# Nanobody substitutions against the ribosomal silencing factor RsfS

RsfS is a bacterial protein that binds the large ribosomal subunit and keeps it from joining the small one. The site considered here spans part of its beta sheet, the neighbouring loops and a helical stretch, and mixes aromatic, aliphatic and charged side chains.

Target sequence: MTSDELVKKIADLALDKKAKQITILNLKEIIDYADYFILMTGESSLQIKAISDHIEDELAKQGIKAYSKEGYDYLRWVLLDYVDVVVHIFNHETREFYGIERLYADAKMELITEEEL

Starting nanobody: QVQLQESGGGLVQPGGSLRLSCSASGSLSSIDEVGWYRQALGKQRELVANIDSARDTYYIDSVKGRFTISRDNAKNMVYLQMNSLKPEDTAVYFCNALKPEMYGKIHLSDYWGQGTQVTVSS

Here is the predicted structure of the unmutated complex.
């Protein structure tokens, strides 16, 4: 599965669990270790867990396993590293404070909204 | 590397108070997030209280108004004041620090203490 296909699959899986503010950052010409970040917001620790587990479980059915998983014990910022695609699942407050979008303001950004469902 | 050590746990009657302390070996910076978690017997570890780098606090509903988290970065200390304790507060309480690394590859490092037992019973 290409990184282009993987990031779109992850976006669909996040929508299955009602993730908000799903944002794809294209980093192919910005950094050298990943092609995409996909950012999303869960409204509770329980929802962040559900989003994270759903992404992992569904990708595992296709033989795709994260290289690493960080922040899962806290459920305020979960990072799933699929090498070419890095998934960031935040609560709202944490996302606003660290401002990953502002750090990578030069990246092409694609917003996935609930109205596109 | 950060090492965390909790203290202040113990046995207390319902309605009583305890103050948990967490000392850190190493500097807690303004970007680090610190919190208290608890794990009751047979249950998963759950967040209790968090104080983020902007000093905003978060509490789970069951402890709001009873527990107060604070931090003293100059002393590398995090505190949890627990008032009006109830039997359901019985658990091992863990101090935690989350240290985002934002240079180069983004990485989240977490550090946990060994835990301190809090027991609330008559």
């Amino acid at each position: 599965m290409t990184s282009d296909e993987l990031v779109k699959k992850i976006a669909d899986l996040a929508l299955d669990k009602k993730a908000k503010q799903i944002t794809i950052l294209n980093l192919k010409e910005i950094i050298d270790y990943a092609d995409y970040f996909i950012l999303m917001t869960g409204e509770s620790s329980l929802q962040i867990k559900a989003i994270s587990d759903h992404i992992e479980d569904e990708l595992a059915k296709q033989g795709i396993k994260a290289y690493s998983k960080e922040g899962y014990d806290y459920l305020r910022w979960v990072l799933l590293d699929y090498v070419d695609v890095v998934v960031h699942i935040f609560n709202h407050e944490t996302r606003e404070f660290y401002g990953i979008e502002r750090l990578y303001a030069d990246a092409k950004m694609e917003l996935i909204t609930e109205e596109e469902l | 590397q950060v090492q965390l050590q909790e203290s202040g746990g113990g046995l207390v009657q319902p309605g009583g108070s305890l103050r948990l302390s967490c000392s850190a070996s190493g500097s807690l910076s303004s970007i680090d997030e610190v919190g208290w978690y608890r794990q009751a017997l047979g249950k998963q570890r759950e967040l209790v209280a968090n104080i983020d780098s902007a000093r905003d606090t978060y509490y789970i509903d069951s402890v709001k108004g009873r527990f107060t988290i604070s931090r003293d970065n100059a002393k590398n200390m995090v505190y949890l004041q627990m008032n009006s304790l109830k039997p359901e507060d019985t658990a091992v309480y863990f101090c935690n620090a989350l240290k985002p690394e934002m240079y180069g590859k983004i990485h989240l490092s977490d550090y946990w203490g060994q835990g301190t037992q809090v027991t609330v019973s008559s």

All structures and binding effects here are computed from modelled interfaces, and none is measured. Residues are numbered sequentially along each chain, without an antibody numbering scheme. Substitutions are always in the binder, and RsfS residues are marked as the target's. Each trial modifies the running best, initially the starting nanobody.

## Trial 1: aspartate in place of Asn50, isoleucine in place of Ala54, asparagine in place of His107

Predicted call: this set sharply reduces binding. Beforehand, Asn50 in CDR2 rests against target Arg76, His107 in CDR3 hydrogen-bonds to target Glu70, and Ala54 has no lasting partner. The variant cannot be placed reliably. Aspartate might suit an arginine, but the shorter asparagine may fall short of the glutamate.

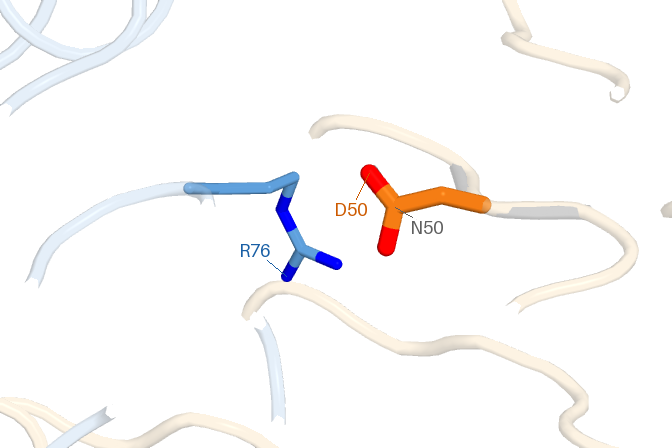
Aspartate in place of Asn50 near target Arg76, overlaid on the earlier pose, with old side chains gray, new ones orange and target residues blue. These views use one predicted model apiece and draw its polar contacts as dashes; the text goes by what most predictions agree on, which may be fewer bonds.

## Trial 2: glutamine in place of Ser53, alanine in place of Gly104, tryptophan in place of Lys105

Assuming the binder acquires these substitutions, the complex is predicted to be much less stable. Ser53 and Gly104 only graze the target, whereas Lys105 in CDR3 lies against target Tyr33 and forms a salt bridge with target Asp81. No dependable pose emerges, perhaps because tryptophan cannot supply that charge.

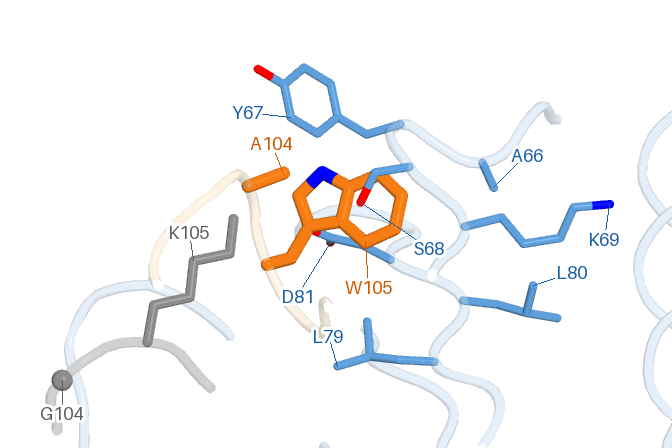
Tryptophan in place of Lys105 and alanine in place of Gly104, overlaid on the earlier pose near target Tyr67, Leu79 and Asp81.

## Trial 3: histidine in place of Leu98, asparagine in place of Asp110, asparagine in place of Tyr111

The predicted outcome is a large loss of binding. Within CDR3, Leu98 sits against target Tyr74, Asp110 brushes the same ring, and Tyr111 has no steady contact. The new binding geometry is uncertain, but polar histidine may cover that ring less well than leucine.

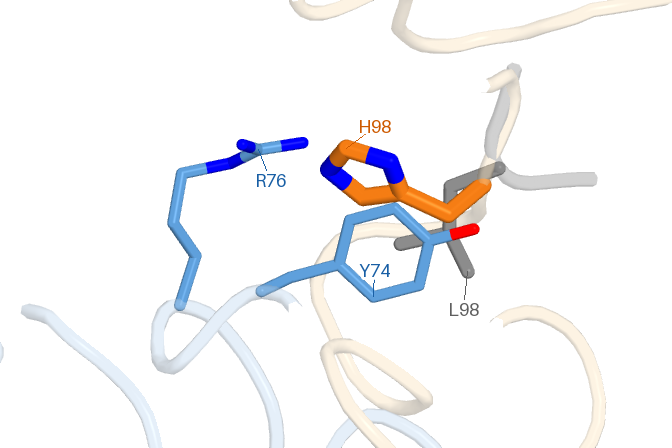
Histidine in place of Leu98, overlaid on the earlier pose near target Tyr74 and Arg76.

## Trial 4: glutamine in place of Ser53, glutamine in place of Leu108

The binder bearing this pair is predicted to underperform the running best by far. Ser53 just reaches target Phe97. Leu108 in CDR3 nestles against target Glu70, Trp77 and Leu79, and its backbone hydrogen-bonds to that glutamate. No clear pose results, and an amide plausibly suits this largely hydrophobic patch poorly.

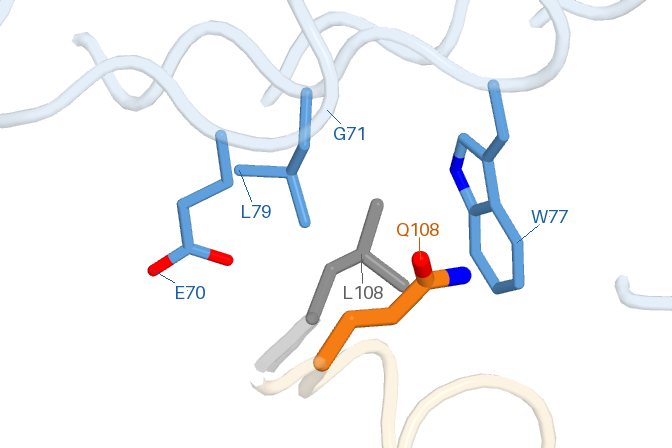
Glutamine in place of Leu108, overlaid on the earlier pose near target Glu70, Trp77 and Leu79.

## Trial 5: phenylalanine in place of Ile31, glutamate in place of Tyr111

Predicted call: these substitutions greatly weaken binding. Neither Ile31 in CDR1 nor Tyr111 in CDR3 holds a steady target contact, yet the variant finds no convincing placement. The contacts do not explain this.

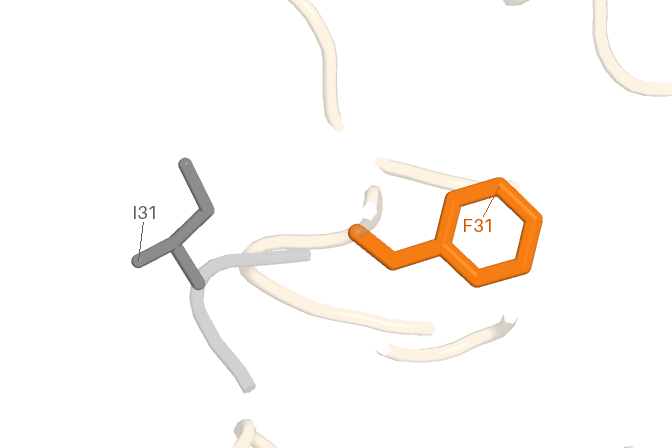
Phenylalanine in place of Ile31, overlaid on the earlier pose, with no target residue near enough to draw.

## Trial 6: serine in place of Asp52, tyrosine in place of Pro100

With this pair, the complex is expected to be far less stable. Asp52 has no consistent partner, while Pro100 in CDR3 fits against target Trp77 and Tyr98. The variant's pose is unresolved. Tyrosine could crowd those rings, and it gives up proline's backbone rigidity.

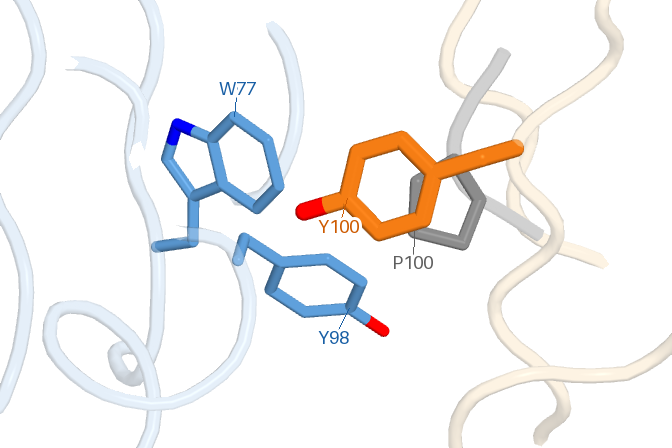
Tyrosine in place of Pro100, overlaid on the earlier pose near target Trp77 and Tyr98.

## Trial 7: serine in place of Asn50, proline in place of Ile106

The modelled outcome is a steep drop in binding. Asn50 leans on target Arg76, and Ile106 in CDR3 sits among target Phe37, Trp77, Leu79 and His88. The variant cannot be positioned with confidence. Proline may fill this hydrophobic cluster poorly and distort the loop.

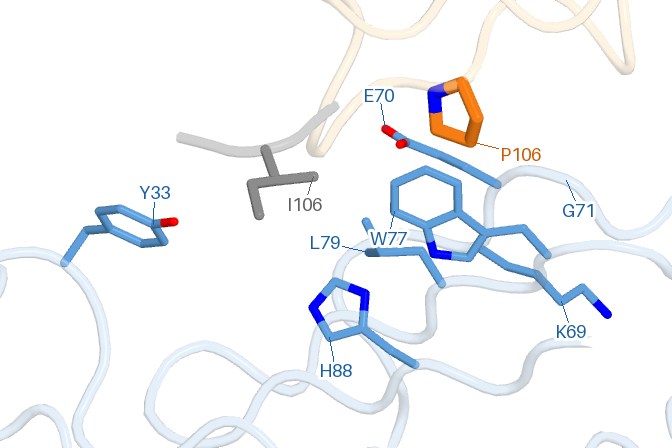
Proline in place of Ile106, overlaid on the earlier pose near target Trp77, Leu79 and His88.

## Trial 8: asparagine in place of Asp32, aspartate in place of Glu33, phenylalanine in place of Met102

The binder bearing these substitutions is predicted to outperform the running best, and takes its place. In CDR1, Asp32 has no stable contact, but Asn32 hydrogen-bonds to target Thr94, lies against target Phe97 and Tyr98, and makes a backbone hydrogen bond to that tyrosine. The shorter Asp33 keeps the salt bridge to target Arg76 while giving up Glu33's contacts with target Tyr98.

In CDR3, Met102 meets only target Ile100, whereas Phe102 also reaches target Trp77, Tyr98 and Leu103. Elsewhere, Asn96 loosens from target Tyr74 and Leu108 from target Leu79. A neutral amide beside the helix and a ring in a hydrophobic patch both plausibly help, though their contributions cannot be separated.

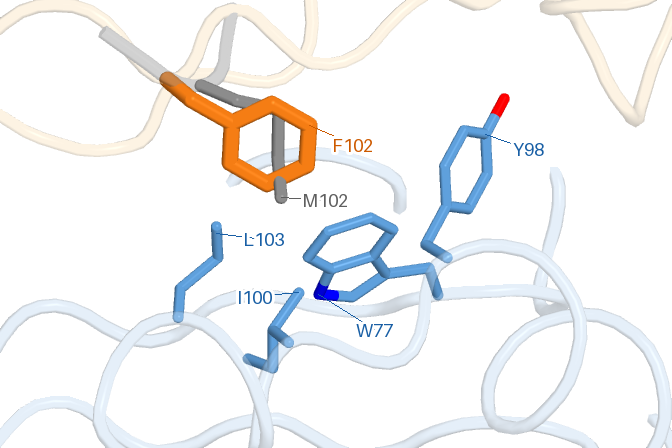
Phenylalanine in place of Met102, with target Trp77, Tyr98, Ile100 and Leu103.

## Trial 9: serine in place of Asn96, tyrosine in place of Leu108

Predicted call: this pair strongly reduces binding. Asn96 now only skims target Tyr74, while Leu108 still lies against target Glu70 and Trp77. No trustworthy pose is found. Tyrosine may be too bulky to preserve the leucine's fit and backbone hydrogen bond.

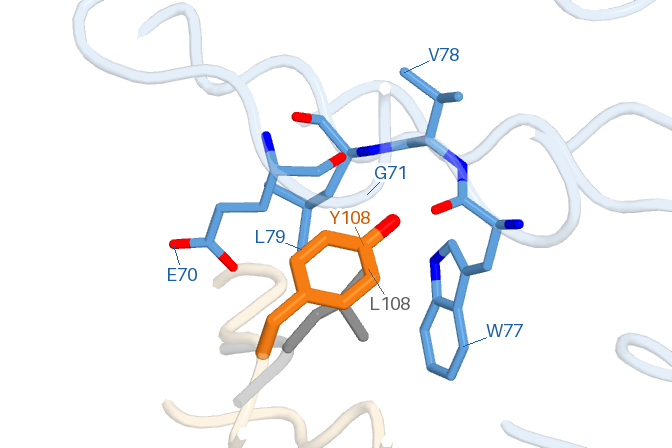
Tyrosine in place of Leu108, overlaid on the earlier pose near target Glu70, Trp77 and Leu79.

## Trial 10: asparagine in place of Ser53, methionine in place of Leu98, valine in place of Pro100

Assuming the binder takes on this set, the complex is predicted to be less stable. Met98 retains the contact with target Tyr74, and Val100 those with target Trp77 and Tyr98. However, Asn53 lacks Ser53's contact with target Phe97, and the unchanged Asn32 loses its hydrogen bonds and its own hold on that ring. The cost may therefore lie in a shift away from the helix.

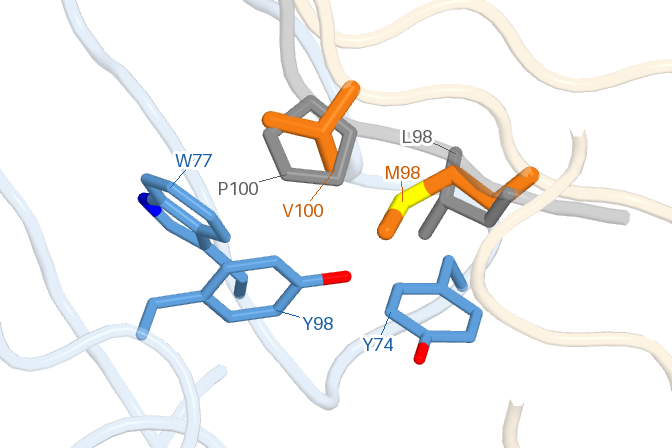
Valine in place of Pro100 and methionine in place of Leu98, with target Tyr74, Trp77 and Tyr98.

## Trial 11: serine in place of Asn32, phenylalanine in place of Asn50, leucine in place of Pro100

The computed outcome is a major loss of binding. In the running best, Asn32 grips the target helix, Asn50 hydrogen-bonds to target Arg76, and Pro100 meets target Trp77 and Tyr98. The variant's placement is doubtful. Serine has less reach, phenylalanine lacks a polar group and leucine loosens the backbone, so any could contribute.

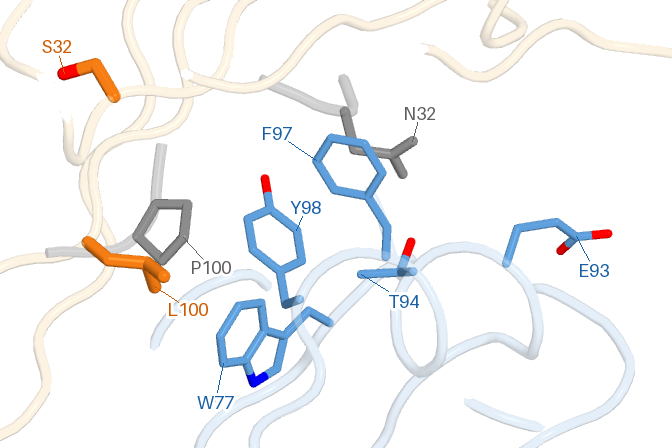
Leucine in place of Pro100 and serine in place of Asn32, with target Trp77, Thr94, Phe97 and Tyr98.

## Trial 12: valine in place of Pro100, arginine in place of Lys105, proline in place of Ile106

The binder bearing these substitutions is predicted to fall far short of the running best. All three original residues engage the target, and no reliable pose survives their replacement. Arginine keeps the charge that pairs with target Asp81, so suspicion falls more on moving proline within CDR3, at the expense of Ile106's hydrophobic contacts.

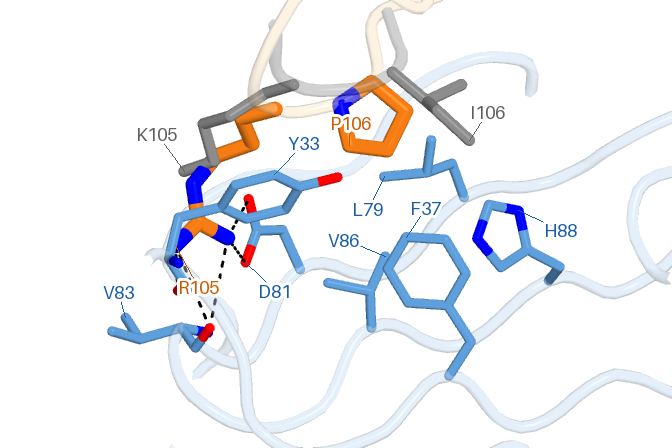
Proline in place of Ile106 and arginine in place of Lys105, with target Tyr33, Phe37, Leu79 and Asp81.

## Trial 13: asparagine in place of Asp33, phenylalanine in place of Leu108

Predicted call: this pair cuts binding severely. Neutral asparagine cannot reproduce Asp33's salt bridge to target Arg76, and phenylalanine may overfill Leu108's place beside target Glu70 and Trp77. The pose is too uncertain to distinguish these explanations.

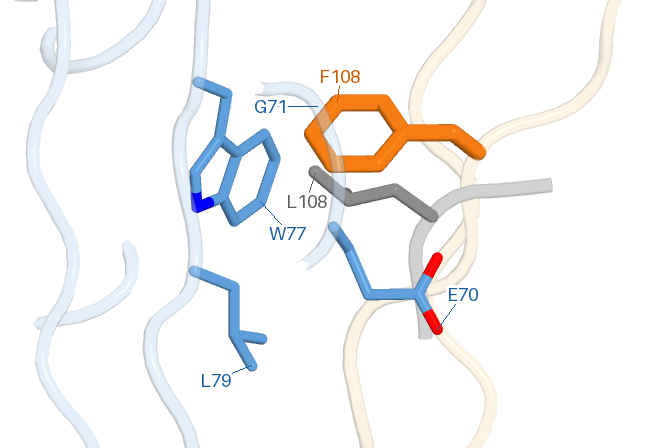
Phenylalanine in place of Leu108, with target Glu70, Trp77 and Leu79.

## Trial 14: valine in place of Ile31, methionine in place of Asn50, tryptophan in place of Ile106

With these substitutions, the complex is expected to be much less stable. Ile31 is peripheral, Asn50 bonds to target Arg76, and Ile106 occupies the cluster around target Phe37 and Trp77. The variant has no settled pose. Methionine is a poor hydrogen-bonding partner, and tryptophan may be too large for the cluster.

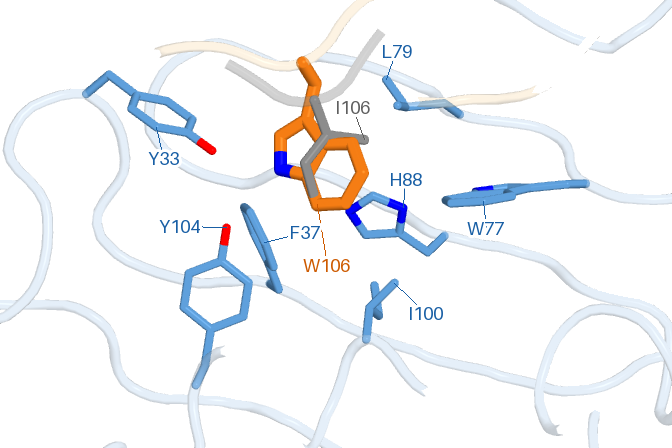
Tryptophan in place of Ile106, overlaid on the earlier pose near target Phe37, Trp77, Leu79 and His88.

## Trial 15: asparagine in place of Asp52, asparagine in place of Ser53

The predicted outcome is a gain in binding, and this pair joins the running best. Asp52 in CDR2 sits close to the like charge of target Glu93, whereas Asn52 rests against that glutamate and hydrogen-bonds to it. Asn32 gains a bond to it too, while Asn50 draws back from target Arg76.

Asn53 maintains the contact with target Phe97, unlike in trial 10, so its fit seems to depend on context. Relief of charge repulsion is the likeliest benefit, although neither substitution is tested alone.

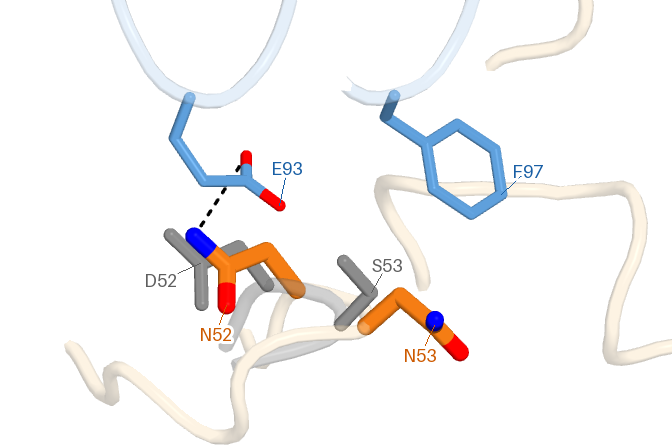
Asparagine in place of both Asp52 and Ser53, with target Glu93 and Phe97.

## Trial 16: tyrosine in place of Asn50, tryptophan in place of Gly104, valine in place of Leu108

The binder bearing this set is predicted to trail the running best badly. Asn50 is now marginal, but Gly104 and Leu108 make backbone hydrogen bonds to target Tyr33 and Glu70, respectively. No credible pose appears. A large ring at the glycine and a shorter, branched side chain at the leucine could each disturb this close approach.

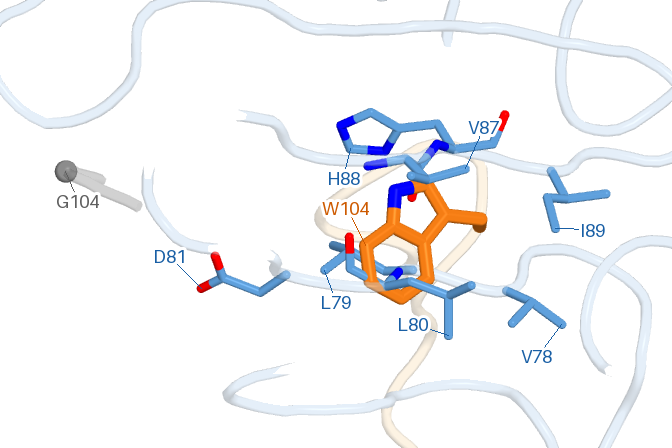
Tryptophan in place of Gly104, overlaid on the earlier pose near target Leu79, Asp81 and His88.

## Trial 17: aspartate in place of Ser30, aspartate in place of Asn53, tryptophan in place of Phe102

Predicted call: these substitutions greatly reduce binding. Asp30 stays peripheral and Asp53 still meets target Phe97. Where Phe102 lies against target Trp77, Ile100 and Leu103, Trp102 only grazes the leucine. Gly104 also loses its bond to target Tyr33, and Ile106 its contact with target Phe37. The larger ring may unseat CDR3, and added negative charge near target Glu93 could also hurt.

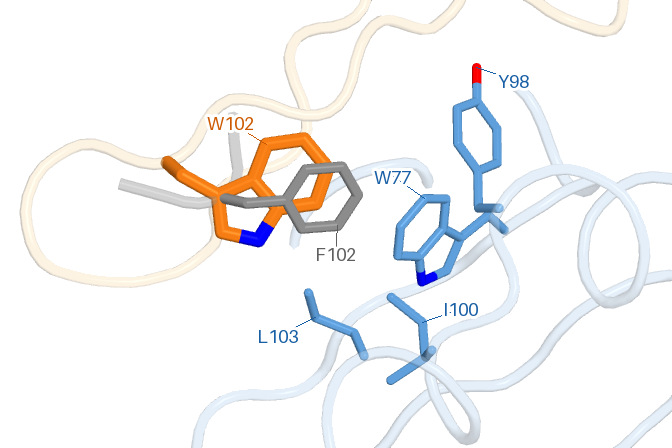
Tryptophan in place of Phe102, with target Trp77, Tyr98, Ile100 and Leu103.

## Trial 18: glycine in place of Ser29, tyrosine in place of Asp56, tyrosine in place of Pro100

Assuming the binder acquires this set, the complex is predicted to be far less stable. Ser29 and Asp56 lie at the fringe, by target Phe97 and Glu93, respectively. As in trial 6, the pose becomes unreliable, which again suggests that tyrosine suits Pro100's place against target Trp77 and Tyr98 poorly.

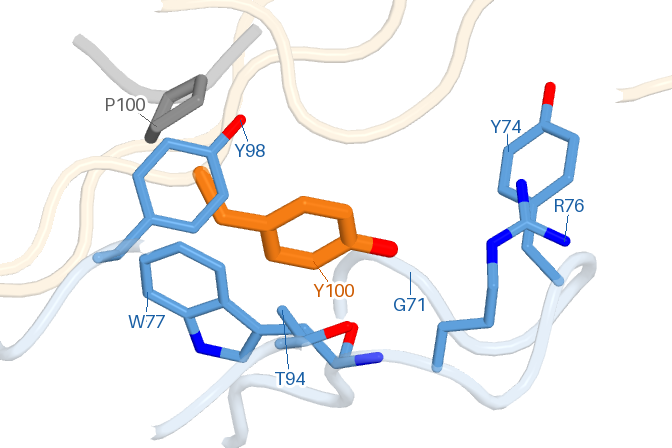
Tyrosine in place of Pro100, overlaid on the earlier pose near target Tyr74, Trp77 and Tyr98.

## Trial 19: glycine in place of Ser30, valine in place of Ile31, methionine in place of Asn32

The modelled outcome is a large loss of binding. Gly30 and Val31 give up faint contacts with target Phe97 and Tyr98. Met32 still meets that tyrosine but lacks all of Asn32's hydrogen bonds and its contact with the phenylalanine. Asn52 loses its bond to target Glu93, Asn53 leaves target Phe97, and Asp33 fits less closely against target Arg76. The amide at position 32 probably helps hold both loops against the helix.

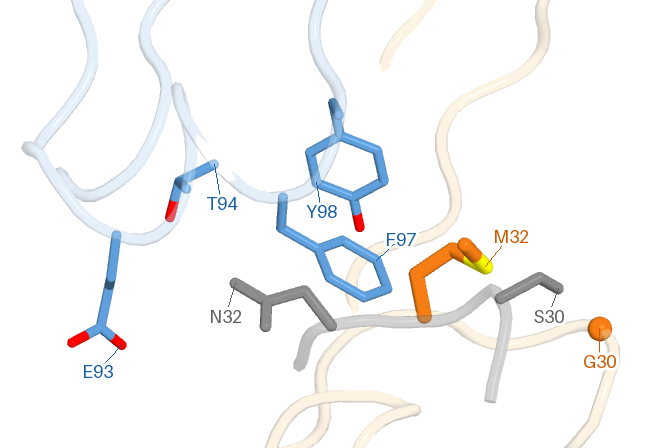
Methionine in place of Asn32 and glycine in place of Ser30, with target Glu93, Thr94, Phe97 and Tyr98.

## The resulting design

The overall best is the design from trial 15, which also carries the substitutions of trial 8. It differs from the start by Asn32, Asp33, Asn52, Asn53 and Phe102. It is predicted to bind far better, with a confidently modelled interface.

Final nanobody: QVQLQESGGGLVQPGGSLRLSCSASGSLSSINDVGWYRQALGKQRELVANINNARDTYYIDSVKGRFTISRDNAKNMVYLQMNSLKPEDTAVYFCNALKPEFYGKIHLSDYWGQGTQVTVSS

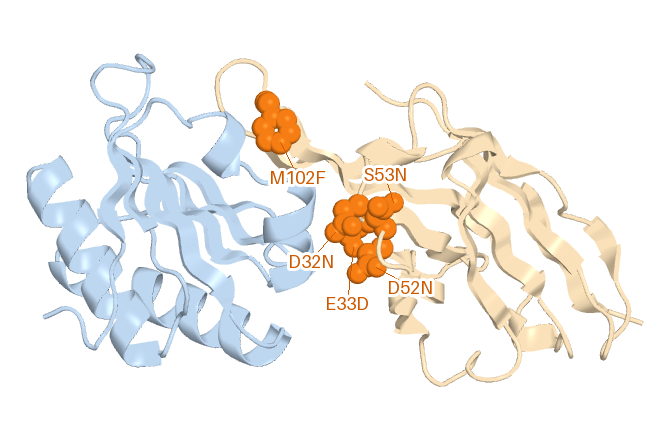
The whole final complex, with the target pale blue, the binder pale orange and side chains that differ from the start as orange spheres.

## What RsfS wants from a binder

The predictions favor a closely fitted, largely hydrophobic CDR3. Leu98 covers target Tyr74, Pro100 meets target Trp77 and Tyr98, and Phe102 lies among target Trp77, Ile100 and Leu103. Ile106 occupies the cluster of target Phe37, Trp77, Leu79 and His88, with Leu108 alongside. Polar contacts flank this core: Lys105 with target Asp81, His107 with target Glu70, Asp110 with target Tyr74, and the backbones of Gly104 and Leu108 with target Tyr33 and Glu70.

In CDR1 and CDR2, the predictions favor neutral amides at binder positions 32 and 52, facing target Glu93, and an acid at position 33 for target Arg76. They lean against negative charge near target Glu93, loss of either salt bridge, bulkier rings at binder positions 100, 102, 104, 106 and 108, and proline at position 106. Because every trial combines substitutions, each of these single-position preferences remains an inference.